# Reading a binder interface edit by edit: SMP-30/Gluconolactonase/LRE-like region domain-containing protein from Rotaria

Target sequence: MMIFFFFSLIAVIPNIPANARWTPNGVTVAGGHGQGNATNQFSNPLDLFVDDDQTMVIADYWNHRIIQWKMGDMNGQVVAGGTGQGNRLNQLSFPSNVLIDKETDSLLICDQGNQRVLRWSRRSGTIQGEILFDNMDCYGLAMDDQRYLYISDTHKDEVRRYQIGDKKGILVAGGNGKGDGLNQLNEPTYIFVDQQQTVYVSDKRNHRVMKWNQGAKDGIVVAGGQDKGNALTQLSYPNGLFIDTLGTLYVADSGNHRVMYWLKGAKQGTVIVGENGKGERTNHLNAPDGLSFDRHGNLYIADYWNHRVQRFSIK

Starting binder: MYRVFIRLDNDELEIPVKLWDEDGKQHVSRYIFEIDEDEDLDDDELDELAEAAVAEAIEEWEKQ

Co-folded model of the target and the binder:
């Protein structure tokens, strides 16, 4: 008898030392051939997920498709959508987030423009998705090791946790009206959930990253929250998130065109990349959005206005 | 019928507009406004820009 347990839906989280540094110049690992819809191009890639073999799945937002890109390939492969923008089950509209669910060998997609979350099988020959949830202004997705799905809603300014197969979610963050109070959110985007079911959320228009401990009524500011700005204590429109095994927070500080980390309990962040303003050089970013790490601690970032995915190697 | 999405970066406001009619035919377009990096637009200002973007998208779609 062969039993695979796994947390097979969870990529291996790297052990990143507290004093880690990354190369200041990235390598383009996907896209980077101008804006377009060819299989080696993107149009405003918003989010990505990096699998354990460094295969990427990328939300190609303005092409209304998900691209899978294997490391070293010259082109990606359309694995969801890409048949024209629309609301049919074979179409997407502005996909904002994508995860791989290894247990079902499927993609989980926030199909933002259609107000739905889809499951889309990765089996060869799959031509359409399956609606898991609808009637929501989704942006970000996260799954925990108990297979709960967390979904941010940018209109309701909340994060809810769902069991797949059940229509009713449980409020886990925000949901107390739009605002900057500790129990409120303003346009929550990206979500990360740790093994204790602590919810981290990019509270984009409040220029802060918040965490909610399981069952908490109020969140705790863990980065930013010192008004919009570019000081090391500040964020501007934060998006992509990741928390490592030490509790270090990594955030795409999209409005400042940089990626930062914040050590657990720190009052300010440290810039990883993008220190010199926006641009298209290999040490610049332009509105970086989704981010992910591979098992070796290398950073991958969706470089939204540069139509590329950049990898920054850990030193 | 329409939906707008607002994507706000520090110095750019991107407004994707999605329109659809009763038959389900759809149109999407994008409007980009540069904003002063020292500005933080309030909800009323964002709504005015979104309404302008929608009006422009409707005109573009009607010409097709």
């Amino acid at each position: 008898m062969m039993i695979f347990f796994f947390f097979s839906l969870i990529a291996v989280i790297p052990n990143i030392p507290a004093n880690a540094r990354w190369t200041p110049n990235g390598v383009t690992v996907a896209g980077g051939h101008g804006q377009g819809n060819a299989t080696n191009q993107f149009s405003n890639p918003l989010d990505l997920f990096v699998d354990d073999d460094q295969t990427m799945v990328i939300a190609d937002y303005w092409n209304h498709r998900i691209i899978q890109w294997k490391m070293g390939d010259m082109n990606g492969q359309v694995v969801a959508g890409g048949t024209g923008q629309g609301n049919r089950l074979n179409q997407l509209s502005f996909p904002s987030n994508v995860l791989i669910d290894k247990e079902t060998d499927s993609l989980l997609i926030c199909d933002q423009g259609n107000q739905r979350v889809l499951r889309w099988s990765r089996r060869s020959g799959t031509i359409q998705g399956e609606i898991l949830f609808d009637n929501m202004d989704c942006y970000g997705l996260a799954m925990d090791d108990q297979r709960y799905l967390y979904i941010s809603d940018t209109h309701k300014d909340e994060v809810r946790r769902y069991q797949i197969g059940d229509k009713k979610g449980i409020l886990v963050a925000g949901g107390n009206g739009k605002g900057d109070g500790l129990n409120q959110l303003n346009e929550p985007t990206y979500i990360f959930v740790d093994q204790q079911q602590t919810v981290y959320v990019s509270d984009k228009r409040n220029h802060r990253v918040m965490k909610w401990n399981q069952g908490a009524k109020d969140g705790i500011v863990v980065a930013g929250g010192q008004d919009k700005g570019n000081a090391l204590t500040q964020l501007s429109y934060p998006n992509g998130l990741f928390i490592d095994t030490l509790g270090t927070l990594y955030v795409a500080d999209s409005g400042n065109h940089r990626v930062m980390y914040w050590l657990k309990g720190a009052k300010q962040g440290t810039v990883i990349v993008g220190e010199n303003g926006k641009g298209e050089r290999t040490n610049h970013l332009n509105a970086p959005d989704g981010l992910s790490f591979d098992r070796h601690g290398n950073l991958y970032i969706a470089d939204y206005w540069n139509h590329r995915v950049q990898r920054f190697s850990i030193k | 019928m329409y939906r707008v999405f607002i994507r706000l970066d520090n110095d750019e406001l991107e407004i994707p507009v999605k329109l659809w009619d009763e038959d389900g035919k759809q149109h999407v377009s994008r409007y980009i406004f540069e904003i002063d990096e020292d500005e933080d637009l309030d909800d009323d200002e964002l709504d005015e820009l979104a309404e302008a973007a929608v009006a422009e998208a409707i005109e573009e779609w009607e010409k097709q």

Every structure and every binding outcome below is a computer prediction, not a laboratory measurement.

## Strands 2 and 3

I wonder if you could help me understand the effect of Q26R on how well the starting binder, our first running best, recognises the target.

Prediction: recognition suffers, so Q26 stays.

Q26 sits in the binder's strand 3, where it hydrogen-bonds to the target's Q85. The model cannot place the arginine side chain with any confidence, so no dependable contact replaces that bond. A likely reason is that a neutral, polar side chain suits Q85 better than a longer, charged one.

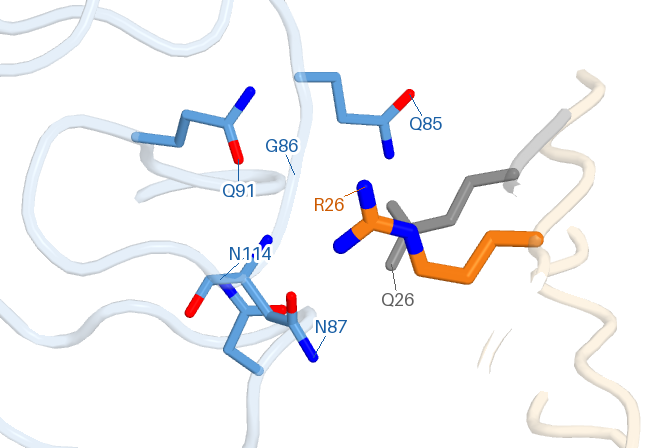
Close-up of Q26R, with the old side chain in gray, the new one in orange and target residues including Q85, G86 and N114 in blue. These views use one predicted model apiece and draw its polar contacts as dashes; some don't hold up in repeat predictions, and the text doesn't count them.

Classify the K18L variant as affinity-enhancing, affinity-reducing, or neutral toward the target.

Prediction: affinity-enhancing. K18L is carried forward into the running best.

K18, in strand 2, hydrogen-bonds to the target's Q85, S93 and N114 and to the backbone of G113. L18 gives all of that up and simply rests against G113. Nearby, the binder's R3 gains a hydrogen bond to the backbone of Q112, and V28 now touches W62. Losing four polar contacts looks costly, but none of those partners is acidic, so the lysine's charge had nothing to pair with. That may be why an apolar side chain does well here.

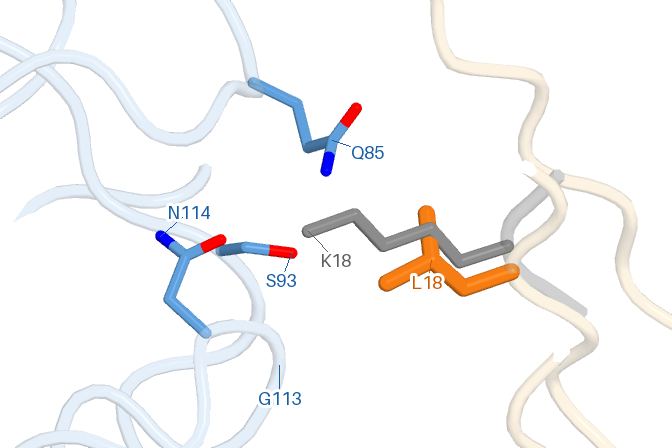
Close-up of K18L beside the target's Q85, S93, G113 and N114.

## The loop before helix 1, and strand 2 again

Pick the right word for the D40E variant's binding: stronger or weaker?

Prediction: neither; it is about equal, and D40 stays.

D40 lies in the loop leading to helix 1, only just within reach of the target's K228. E40 is in the same marginal position. The edit keeps the negative charge and adds a little length, which probably explains why so little changes.

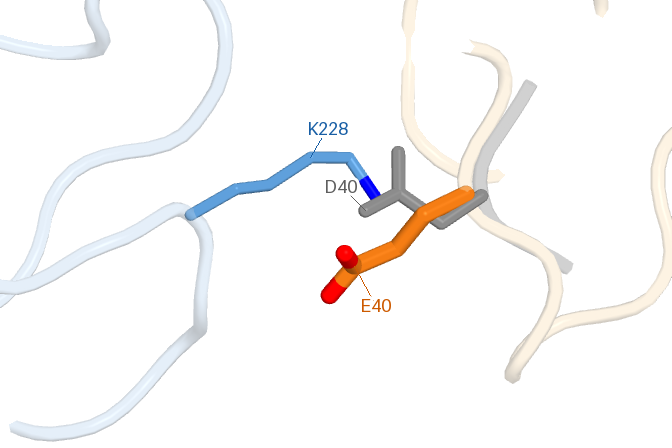
Close-up of D40E near the target's K228.

Tell me whether W20Q affects how the binder binds the target.

Prediction: it seems to, and binding improves. W20Q joins K18L in the running best.

W20, in strand 2, has no lasting contact with the target, and Q20 makes only a slight one, with N87. The contacts therefore do not account for the gain. At most, they show that the large aromatic ring was not doing visible work at the interface.

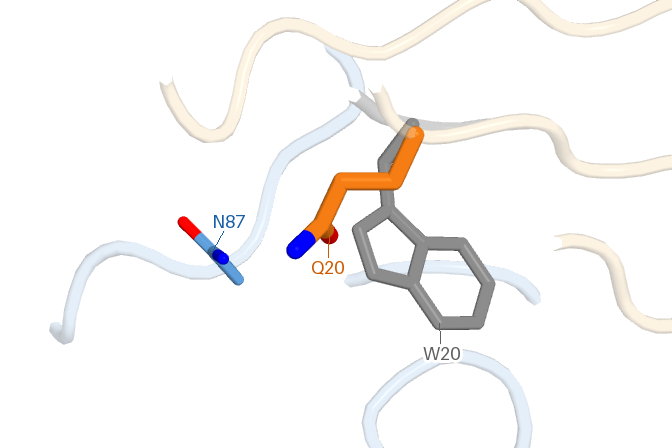
Close-up of W20Q near the target's N87.

## The first loop and the approach to helix 1

Does the F5M + D43N variant lose affinity for the target?

Prediction: yes, affinity is lost, and neither edit is kept.

F5, in the binder's first loop, lies against the target's F94, Q112 and G113; M5 keeps the first two and loses G113. At the start of helix 1, D43 forms a salt bridge with the target's R205. N43 still touches R205 and hydrogen-bonds to its backbone, but it has no charge to offer, and the binder's D47 takes up a salt bridge with R205 instead. Contacts in the first loop also disappear: R7 with Y139, and D9 and N10 with G255. Because the edits came together, the loss cannot be assigned to either one.

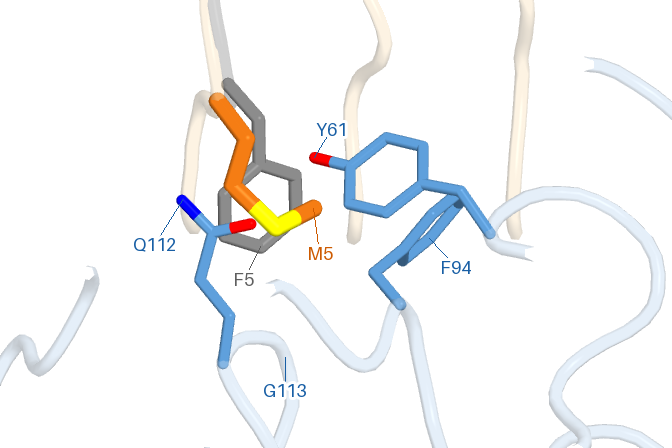
Close-up of F5M beside the target's Y61, F94, Q112 and G113.

I wonder if you could help me understand the effect of E37R on how well the binder recognises the target.

Prediction: recognition suffers, and E37 stays.

Position 37 is in the loop before helix 1, and neither side chain holds a steady contact with the target. The one recorded change is elsewhere: N10 loses a backbone-to-backbone hydrogen bond with the target's G255. The edit reverses a charge, but the contacts do not show why that should matter.

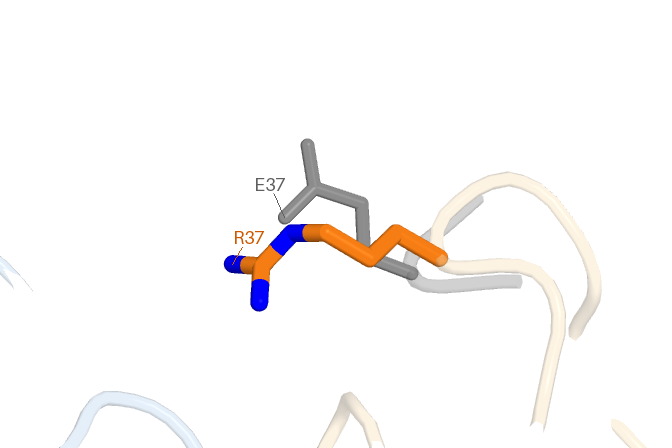
Close-up of E37R, where no target residue is close enough to be drawn.

## Positions 8 to 11, with a partner in strand 3

Classify the L8A variant as affinity-enhancing, affinity-reducing, or neutral toward the target.

Prediction: affinity-reducing, so L8 stays.

L8, in the first loop, rests against the target's Y237. A8 still touches that ring, and the backbone of I6 even gains a hydrogen bond to K204. The likely weakness is size: alanine has far less surface to lay against a tyrosine.

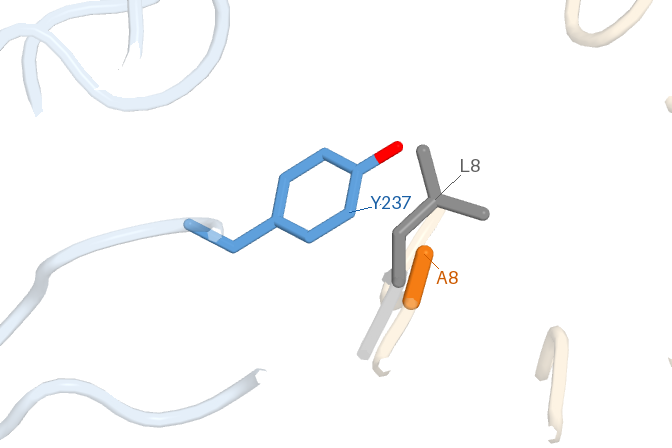
Close-up of L8A beside the target's Y237.

Pick the right word for the D11A variant's binding: stronger or weaker?

Prediction: weaker, and by a large margin. D11 stays.

D11, in the same loop, forms a salt bridge with the target's K278 and a hydrogen bond with H257. A11 keeps only a faint contact with K278. Around it, R7 loses its hydrogen bond to Y304, while D9 and N10 lose contacts with G255. The plainest inference is that K278 needs a negative partner here, and alanine cannot be one.

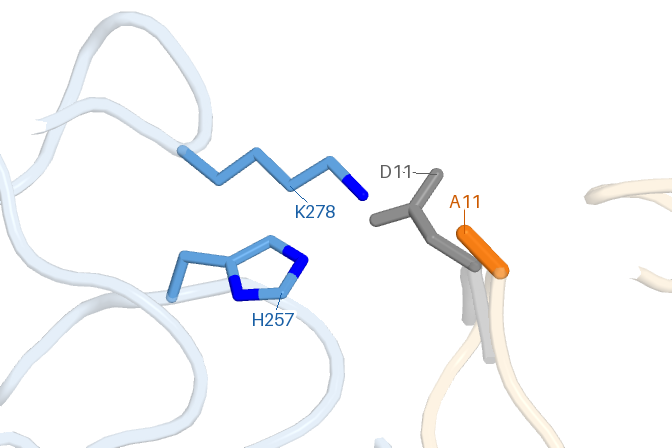
Close-up of D11A beside the target's H257 and K278.

Tell me whether L8H + V28S affects how the binder binds the target.

Prediction: it seems to, and binding improves. Both edits are carried forward, so the running best now holds K18L, W20Q, L8H and V28S.

H8 keeps the contact with the target's Y237, adds one with R205 and hydrogen-bonds to K204. In strand 3, V28 had touched W62, Q85 and F94; S28 keeps F94 and hydrogen-bonds to Q85. L18 now reaches F94 too. There are costs: D9 and N10 lose contacts with G255, and D11 loses its hydrogen bond to H257. Both new side chains can form polar contacts that the old ones could not, which may help, but the pair cannot be separated.

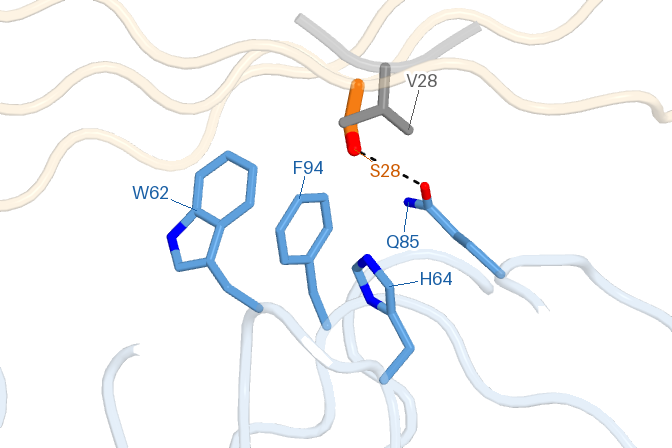
Close-up of V28S beside the target's W62, H64, Q85 and F94.

## Strand 3 and the loops around it

Does the R30P + D40E variant lose affinity for the target?

Prediction: yes, affinity is lost, and the running best is unchanged.

R30, in strand 3, hydrogen-bonds to the target's N44 and lies against W62 and W305. P30 keeps only W62. In the running best, D40 now hydrogen-bonds to H207 and Y237 and touches K228; E40 keeps H207 alone. The backbone of L41 also loses its hydrogen bond to R205. This variant alone cannot say which edit matters more.

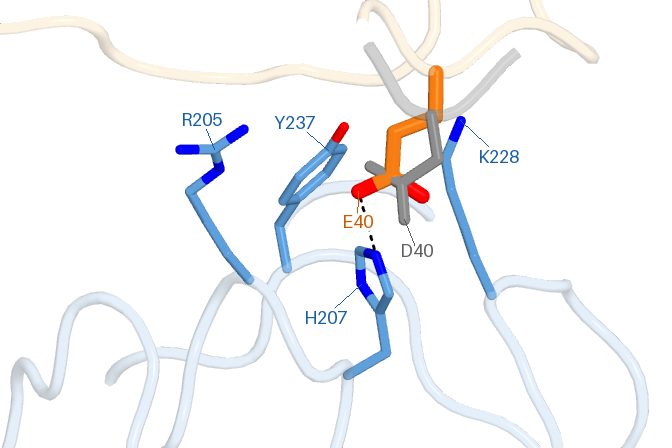
Close-up of D40E beside the target's R205, H207, K228 and Y237.

I wonder if you could help me understand the effect of D9K + E37F on how well the binder recognises the target.

Prediction: recognition looks essentially the same, and neither edit is adopted.

D9 forms a salt bridge with the target's K278 and a hydrogen bond with H257. K9 instead sits near K278 with the same charge, which should be unfavorable, yet it touches H257, A287 and W305 and hydrogen-bonds to N286. These new contacts may offset the lost salt bridge. At position 37, the hydrogen bond to K228 comes from the binder's backbone, so it survives the change of side chain.

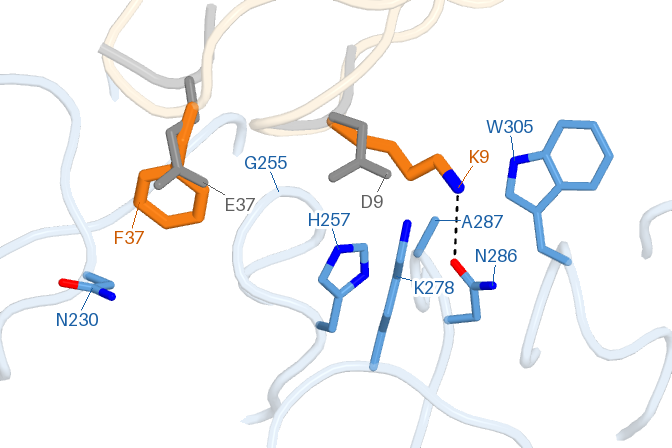
Close-up of D9K and E37F, with target residues including H257, K278, N286 and W305.

Classify the R30A variant as affinity-enhancing, affinity-reducing, or neutral toward the target.

Prediction: affinity-reducing, so R30 stays.

A30 still touches the target's W62 but loses the hydrogen bond to N44 and the contact with W305. The neighboring I32 lets go of W305 as well. Alanine is probably too short and too apolar to replace what arginine does here.

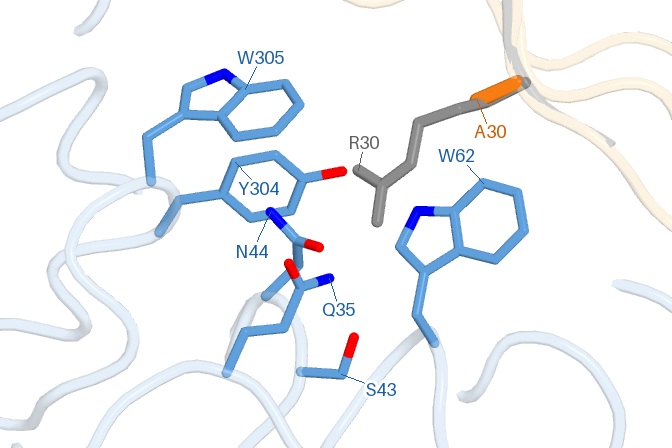
Close-up of R30A, with target residues including N44, W62 and W305.

## Strand 2 facing the aromatic residues, and its neighbors

Pick the right word for the E14R variant's binding: stronger or weaker?

Prediction: weaker, again by a large margin. E14 stays.

E14, in strand 2, hydrogen-bonds to the target's W62 and Y304 and lies against Y304 and W305. R14 keeps only W305. I6 and N10 also lose hydrogen bonds, to K204, S236 and the backbone of G255, while R3 gains one to Q115. Reversing the charge probably removes the polar partner that W62 and Y304 had.

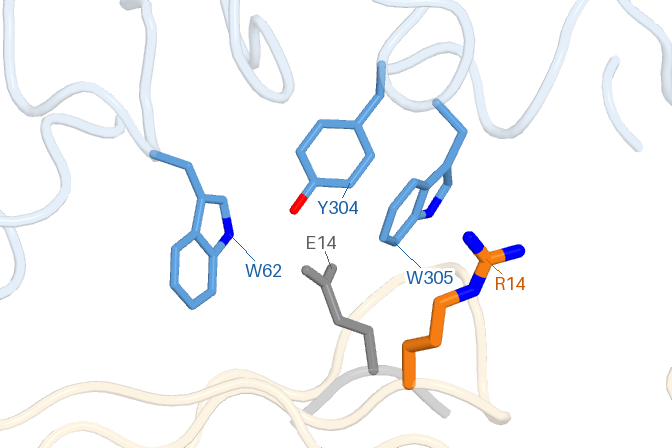
Close-up of E14R beside the target's W62, Y304 and W305.

Tell me whether R30P, now on its own, affects how the binder binds the target.

Prediction: it seems to, and binding weakens. R30 stays.

As in the earlier pair, P30 touches W62 but loses N44 and W305, although P16 gains a contact with F94. Like alanine, proline lacks arginine's length and its polar end, so the same inference fits both.

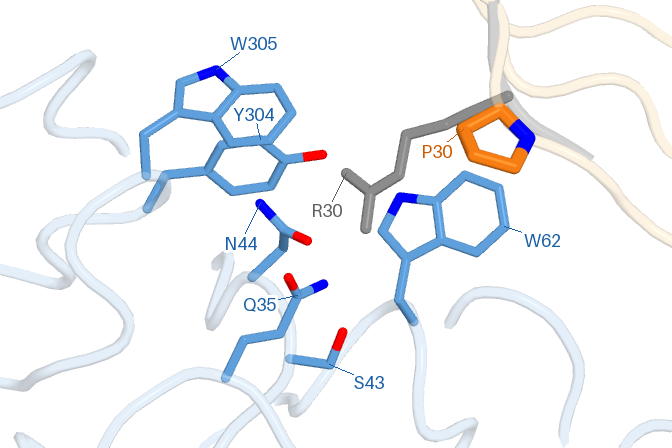
Close-up of R30P, with target residues including N44, W62 and W305.

Does the D9F + E14R variant lose affinity for the target?

Prediction: yes, a great deal of affinity is lost, and neither edit is kept.

F9 touches the target's A287 but gives up D9's salt bridge with K278 and hydrogen bond with H257. R14 again loses W62 and Y304, and this time it also sits near the like-charged K278. E14R alone is already predicted to be very damaging, so this variant says little about F9.

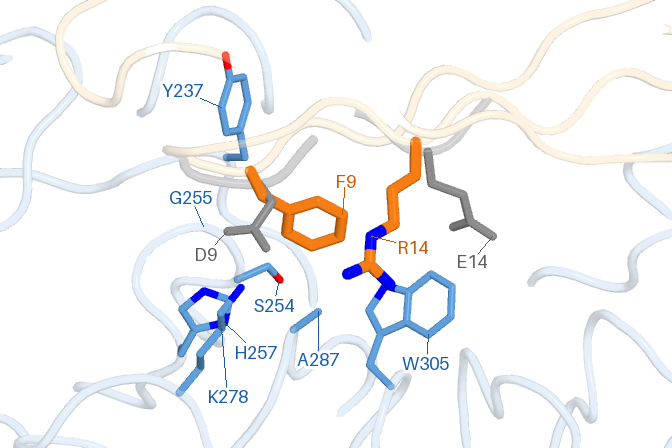
Close-up of D9F and E14R, with target residues including H257, K278, A287 and W305.

I wonder if you could help me understand the effect of D40E, alone in the current running best, on how well the binder recognises the target.

Prediction: recognition looks essentially the same, and D40 stays.

E40 keeps the hydrogen bond to the target's H207 but loses Y237 and K228, and L41's backbone loses R205. The retained negative charge may be what matters most. With R30P harmful alone and D40E near neutral, the earlier pair's loss probably came mostly from R30P.

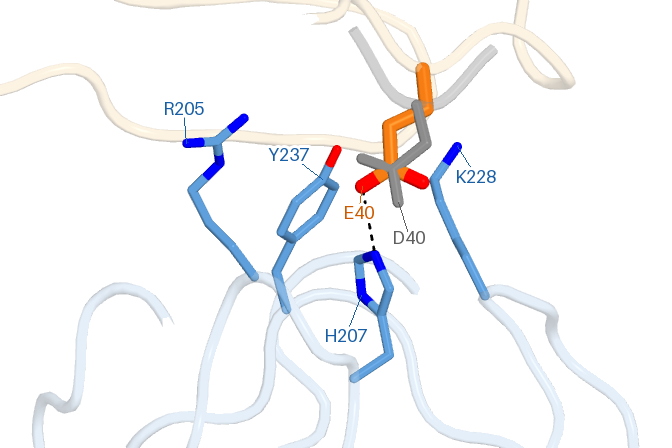
Close-up of D40E beside the target's R205, H207, K228 and Y237.

## The whole interface

The overall best is the starting binder with L8H, K18L, W20Q and V28S, and it is predicted to bind far better than the start.

Final binder: MYRVFIRHDNDELEIPVLLQDEDGKQHSSRYIFEIDEDEDLDDDELDELAEAAVAEAIEEWEKQ

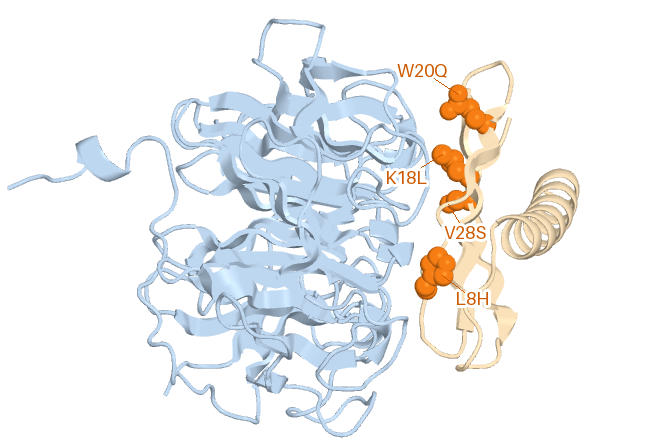
The whole final complex, with the target in pale blue, the binder in pale orange and the side chains that differ from the start as orange spheres.

## What this target wants from a binder

The predictions favor an acidic residue at binder position 11, facing the target's K278, and another at position 14, facing W62 and Y304. Losing either is costly. Position 9 seems more forgiving, since lysine there was tolerated alongside E37F. Position 30 favors a long side chain with a polar end that can reach N44 while lying against W62 and W305; alanine and proline both fall short.

Near F94 and G113, position 18 favors apolar leucine over lysine, while position 26 favors neutral glutamine over arginine. Histidine at 8 and serine at 28 look useful together, though their shares are unknown; alanine at 8 is too small. Position 40 accepts either acid. Position 20 favors glutamine over tryptophan, for reasons the contacts do not reveal.

What to avoid is arginine at 14, 26 or 37, and the loss of charge at 11. F5 and D43 are best left alone, since changing both was harmful and neither was tested separately. R3 and R7, which form salt bridges with the target's D137 and D289, were never varied, so their importance is only an inference.